# Redesigning a nanobody against an NADP-dependent oxidoreductase domain-containing protein

Target, an NADP-dependent oxidoreductase domain-containing protein from Agaricomycetes incertae sedis: MPSRVPLLFGTATIGGAGHTAVRVSDTSSAQRLLDSYLNLGYKELDAARIYGDGTTEEALGKVSLRGGTVDTKILPMQPGDHSPAKLRATLDVSLKALHPHKIRILYLHAPDRSVPYIDTVRAINEFHKEGKFEEFGLSNYPAWDVVDIIHLCKENGFVQPTVYQG

Starting nanobody, numbered sequentially along the chain: QVQLQESGGGLVQAGGSLRLSCAVSGSLSSLDAVGWYRQAPGKQREFVASIFSDGSTAYRDSVKGRFTISRDNAKNTVYLQMNSLKPEDTAVYYCNALRLGSGGTIRIRDYWGQGTQVTVSS

Here is the predicted structure of the unmutated complex.
């Protein structure tokens, strides 16, 4: 049988009416849109805490993924947002909003250089051990930061980033 | 597929120099980072140096000023010039490469060579 290329569906246009980039706001229309893409072989939905001003994750929680998965991201809106306490709070909001769906890939959406990376990746490792996501990803990090983070994770026995979204 | 082959290791007296080479199969210019790690007996593998696609470099503190990483895109080779070698530099040195790609979602791919032994005698 031929290998299927992984297909990623971006969800930023689904969410609450009037919110940033949202074009599809009612649950029935969101479900029909997702069904058309899932029927084409998409398996992976690409989301983020900030999409639709937070309403995208909530909208996805109201639909069936038809056996697909959801990835999400945590952007530092302010310096310090990648601190362990802030990451935990934000991740718990995402988990509640996406319920009953689980997070497959959790991304750090962009660097927060005000927080030492070791503190950030230690927290990510704790969330992984707690079963809050399956894989760790990085988005919008320059290569030298990706190397630094991989090094820190290897030296400390932490879950390593395995996915990059640029 | 990227393959990495190290060479240039050997036995050298303290204070001496060696140059390691990492030959890259495929295009060196497609890699986001190429660098060196080392592992001494009974220890964890540790970072030594990296060179990035924009030409910038990073070094472990204990080797700064003694080691220099460089690249030659025409030869698809990365070099580690090791000067003022110390017995604590004794290790197997591994070449490592990282590909992040551009556009979309990419599996982070890192590649490892087989390693080359460096032994520094006092």

All structures and changes in binding described here were computed, and none was checked by experiment.

Round 1. The swap I108H, in CDR3, ranked far worse than the starting design. I108 had lain against target P161, T162, V163 and Y164, pairing its backbone with that of T162. With histidine, the binder could not be placed reliably. A polar ring probably suited this largely hydrophobic patch poorly, and the starting design was kept.

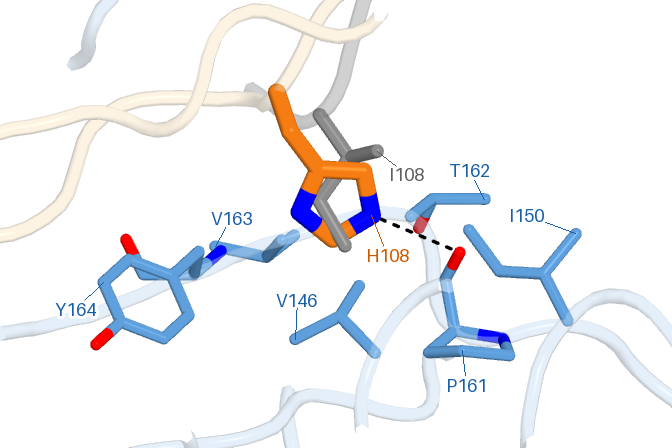
I108H beside target P161 to Y164, with the old side chain in gray, the new one in orange and target residues in blue. These views use one predicted model apiece and draw its polar contacts as dashes; the text goes by what most predictions agree on, which may be fewer bonds.

Round 2. T105A/I106N, also in CDR3, ranked better and became the best design so far. A105 gave up threonine's hydrogen bond to target Q165 but still touched it. N106 retained the backbone pairing with target Y164 and added contact with R4, while binder R107 gained a backbone hydrogen bond to target S3. The loop may have fitted the target's N-terminus more closely, though neither swap could be credited alone.

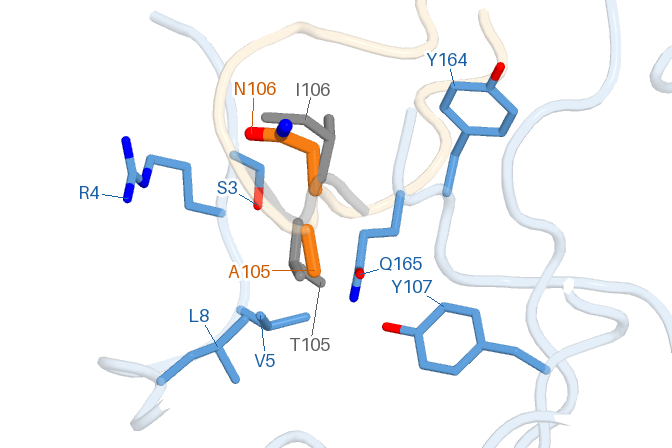
T105A/I106N with target S3, R4, Y164 and Q165.

Round 3. A105N/I108T ranked far worse than the round 2 design. No dependable model of the complex emerged, so the fate of the contacts with target Q165 and P161 to Y164 was unclear. Threonine is branched like isoleucine, but smaller and polar. After round 1, I108T was the likelier culprit, although A105N could have contributed.

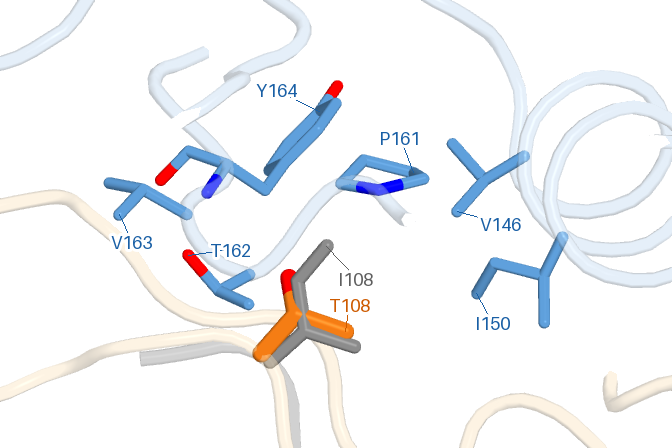
I108T beside target I150 and P161 to Y164.

Round 4. The CDR3 pair G104T/I108V also ranked far worse. V108 kept the backbone pairing with target T162 but no longer reached P161. G104 had grazed target Y164, Q165 and G166, whereas threonine grazed only Y164. The contacts from binder A105 to target Q165 and binder R107 to target S3 disappeared too. Valine may have underfilled the site, or the loop may have needed glycine's flexibility.

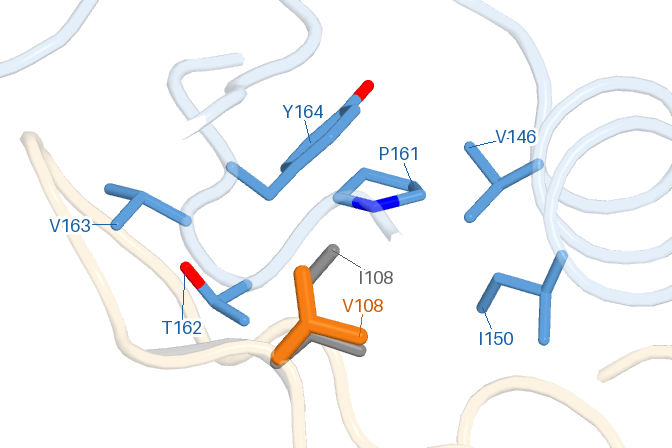
I108V with target P161, T162, V163 and Y164.

Round 5. With L98M/I108T, the design ranked far worse. L98, in CDR3, had rested on target V146, but the variant's binding mode was too uncertain to show what the more flexible methionine did. I108T had now appeared in separate setbacks with different partners, strengthening the suspicion against it.

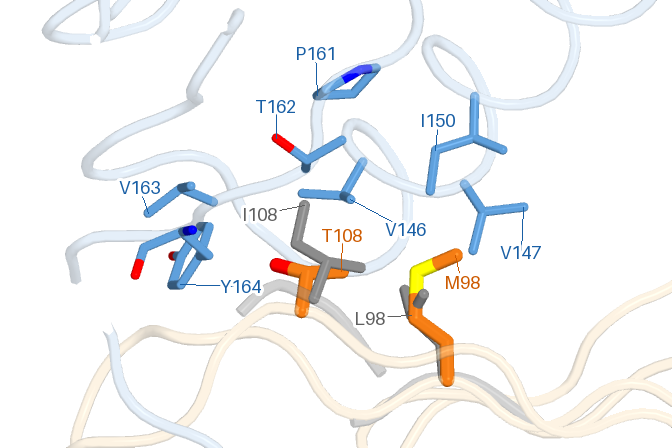
L98M/I108T laid onto the earlier design's pose, near target V146, V147 and P161 to Y164.

Round 6. N106Q ranked about the same, and asparagine stayed. The longer amide preserved the backbone bond to target Y164 but lost contact with R4. Binder A105 also let go of target Q165, and binder R107 of target S3. These peripheral contacts evidently counted for little, which weakened the N-terminal explanation for round 2.

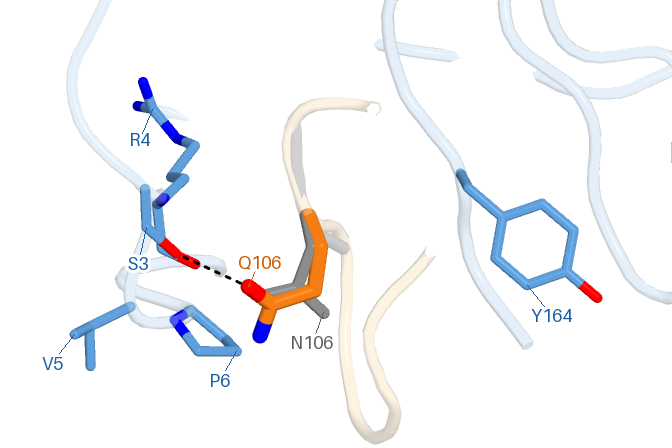
N106Q near target S3, R4 and Y164.

Round 7. A33D, in CDR1, ranked better and was carried forward. Alanine had only brushed target V147, whereas aspartate sat against it and hydrogen-bonded to H151. The framework also engaged more, with binder Y37 meeting target K154, and binder F47 gaining contact and a backbone hydrogen bond with target E155. A carboxylate is a good partner for histidine, and this one plausibly helped seat the binder along the helix.

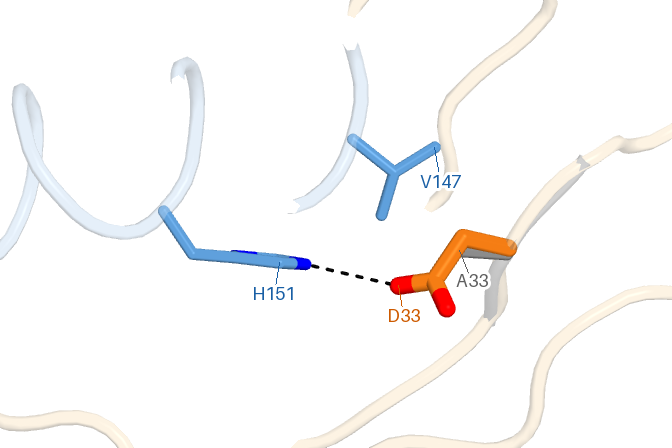
A33D with target V147 and H151, the old binder laid onto the new pose.

Round 8. N106D/D110P, both in CDR3, ranked far worse than the new best design so far, and gave no trustworthy pose. N106 had paired with the backbone of target Y164, while D110 had made a salt bridge to target K154 and a hydrogen bond to Q160. Proline cannot supply those side-chain interactions and constrains the backbone, though the new charge at 106 might also have hurt.

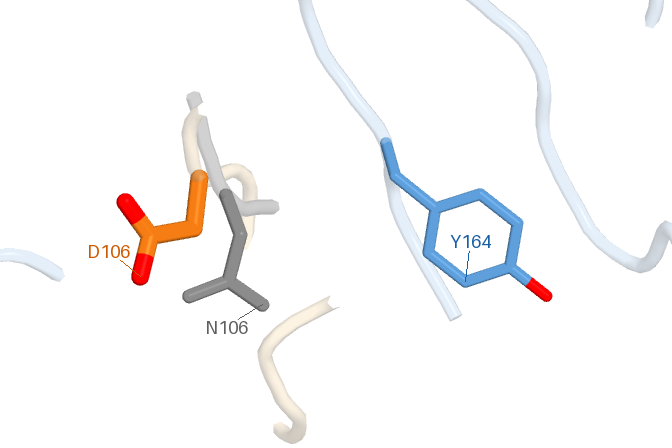
N106D beside target Y164.

Round 9. R107F/I108H ranked far worse, again leaving the binder's placement unresolved. R107, in CDR3, had formed a salt bridge with target E135 while lying near the like charge of target R104. Phenylalanine would remove both the attraction and the repulsion. Since I108H had been so damaging alone, this said little about position 107.

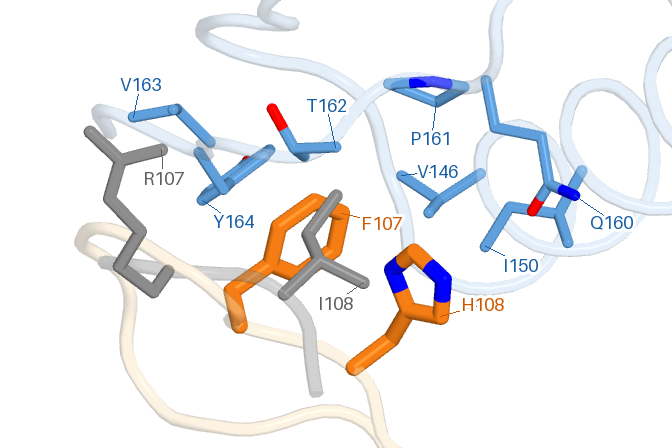
R107F/I108H beside target I150 and Q160 to Y164.

Round 10. Combining N96Y/G101F in CDR3 gave a design that ranked worse. N96 had hydrogen-bonded to target K154, and tyrosine leaned on H151 instead. G101 had skimmed target Y164, but phenylalanine found no lasting partner, and binder A105 lost target Q165. The added aromatic bulk apparently did not repay the lost hydrogen bond or the reduced loop flexibility.

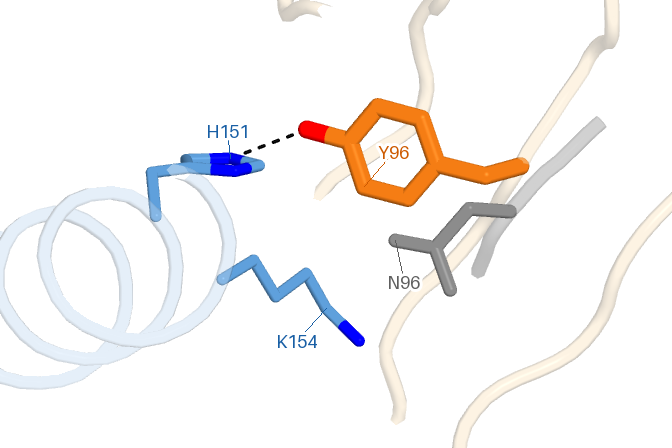
N96Y with target H151 and K154.

Round 11. D32R/G104S ranked far worse. D32, in CDR1, had had no consistent partner. In the variant, the binder adopted a different pose, with R32 touching target P76 and hydrogen-bonding to the backbones of P76 and P111. S104 lay loosely by target A12 and A21, no longer by Y164 to G166. The new bonds therefore belonged to another arrangement, and which swap prompted the move was unclear.

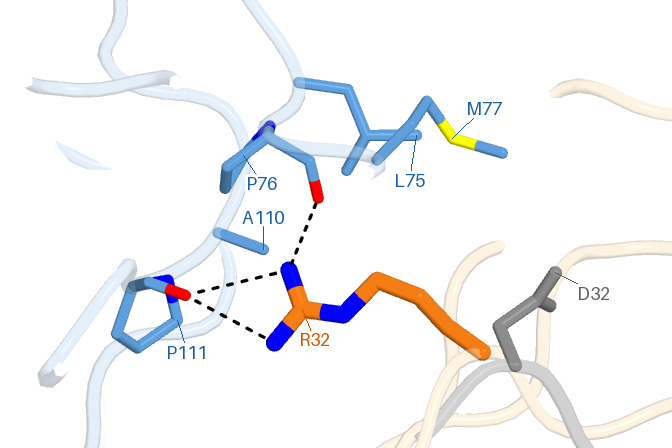
D32R near target P76 and P111, the old binder laid onto the new pose.

Round 12. G104Y/I108N ranked far worse as well. Y104 settled against target Q165. N108 kept its pairing with target T162 and hydrogen-bonded to the P161 backbone, but lost isoleucine's contacts with I150, V163 and Y164. The pose shifted, with binder D33 leaving target V147 and forming a salt bridge to K154, and binder Y37 leaving target H151. New polar bonds seemed a poor substitute for hydrophobic contact, although Y104 may have shared the blame.

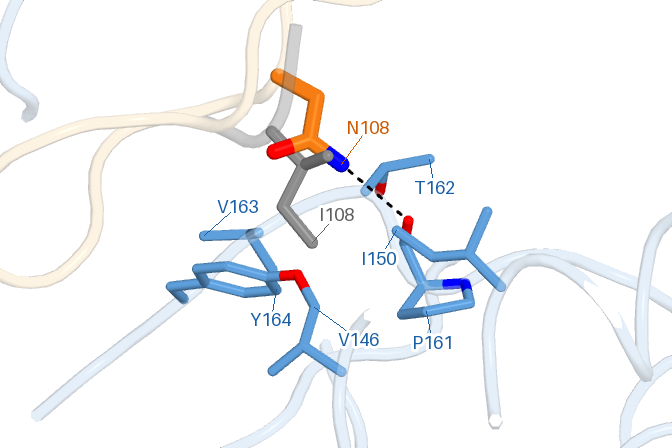
I108N with target I150 and P161 to Y164.

Round 13. L98I/A105T ranked better and replaced the round 7 design as the best design so far. L98 had by then been touching target V147 and I150, and isoleucine added H151. Restoring threonine at 105 recovered the hydrogen bond to target Q165 and brought contacts with V5 and L8, consistent with its having both a hydroxyl and a methyl group. Either swap, or both, could have supplied the gain.

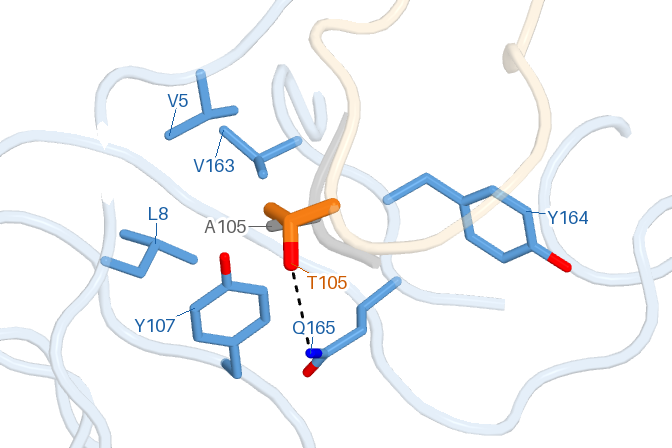
A105T with target V5, L8 and Q165.

Round 14. N106I/I108H ranked far worse than that design. I106 touched target Y164 without the backbone bond, and H108 retained only I150, losing the whole P161 to Y164 stretch. Binder T105 exchanged target L8 for V163, binder D110 lost target Q160, and binder F47 no longer rested against target E155. Isoleucine at 106 had supported backbone pairing in the starting design, so histidine was the likelier reason the strands came apart.

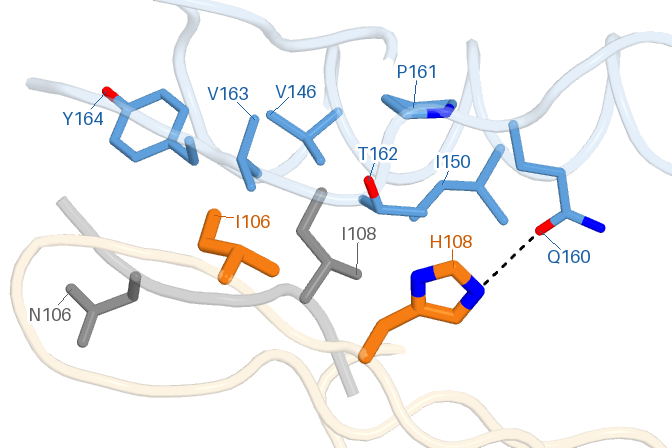
N106I/I108H beside target I150 and Q160 to Y164.

Round 15. R107G/D110P ranked far worse and yielded no convincing complex. The swaps removed the side chains that formed salt bridges with target E135 and K154. Glycine and proline are also poor strand formers, and here they lay on either side of binder I108. D110P was shared with round 8 but was never tested alone.

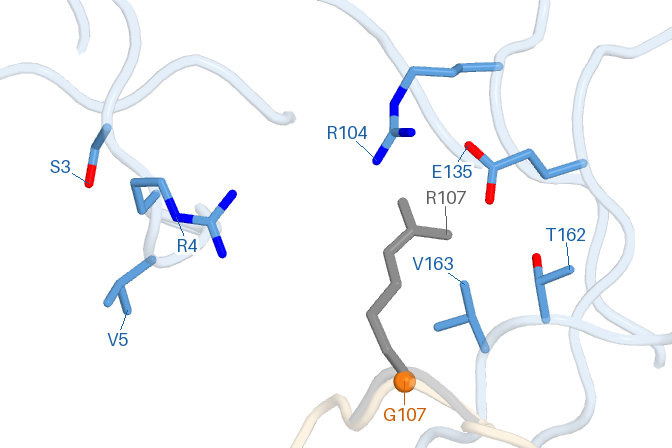
R107G near target R104, E135 and V163.

Round 16. The CDR3 swaps T105W/R109Y ranked worse. W105 spread over target P6, L8, V163 and Q165 and hydrogen-bonded to target Y107, giving up threonine's V5 contact and its hydrogen bond to Q165. R109 had touched target S3, whereas tyrosine made no persistent contact. Given tryptophan's broad footprint, the contacts did not clearly explain the decline.

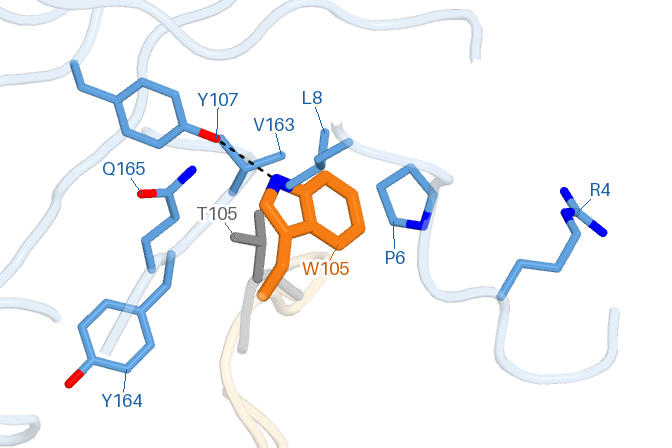
T105W with target P6, L8, Y107, V163 and Q165.

Round 17. On its own, D33L ranked far worse. Leucine touched target V147 and H151 but could not hydrogen-bond to the histidine. Binder Y37 lost H151 as well, and binder F47 lost its backbone bond to target E155. New contacts from binder D32, F52 and I98 to target V147, H151 and K154, respectively, did not compensate. Together with round 7, this suggested that polar pairing mattered more here than filling space.

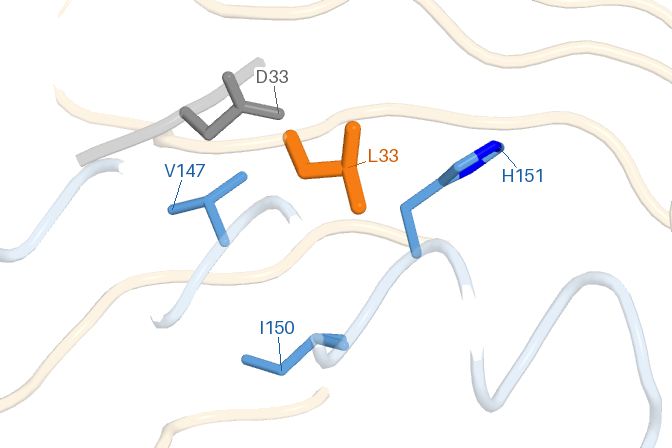
D33L with target V147, I150 and H151.

The best design overall came from round 13 and carried A33D/L98I/I106N, with position 105 back at its original threonine. It ranked far better than the start, and its interface was predicted with confidence.

Final nanobody: QVQLQESGGGLVQAGGSLRLSCAVSGSLSSLDDVGWYRQAPGKQREFVASIFSDGSTAYRDSVKGRFTISRDNAKNTVYLQMNSLKPEDTAVYYCNAIRLGSGGTNRIRDYWGQGTQVTVSS

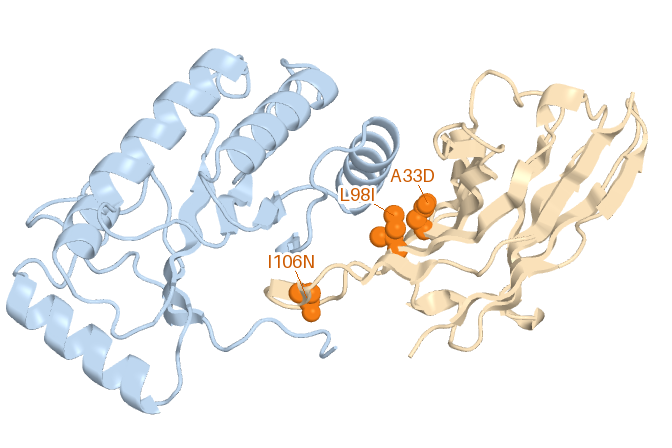
The final complex, with the target in pale blue, the binder in pale orange and side chains differing from the start as orange spheres.

The predictions favored a binder that laid CDR3 along target T162 to Y164, with backbone pairing at binder positions 106 and 108. Isoleucine at 108 appeared central, covering target I150 and P161 to Y164. Histidine there ranked far worse alone, as did threonine, valine and asparagine alongside other swaps. Position 106 accepted asparagine or glutamine, and threonine at 105 fitted between target V5, L8 and Q165.

Along the target helix, the predictions favored aspartate at binder position 33, facing H151, over alanine or leucine. Hydrophobic side chains at binder 52, 98 and 100 covered the nonpolar surface from target A143 to I150, while framework Y37, F47 and W112 lay against target H151, K154 and E155. Polar partners completed the modelled interface, with binder N96 and D110 meeting target K154, binder R60 meeting target E155, and binder R107 meeting target E135. On the weaker evidence of paired swaps, the changes to avoid were proline at 110, loss of arginine at 107, replacement of the glycines at 101 and 104, and added aromatic bulk in CDR3.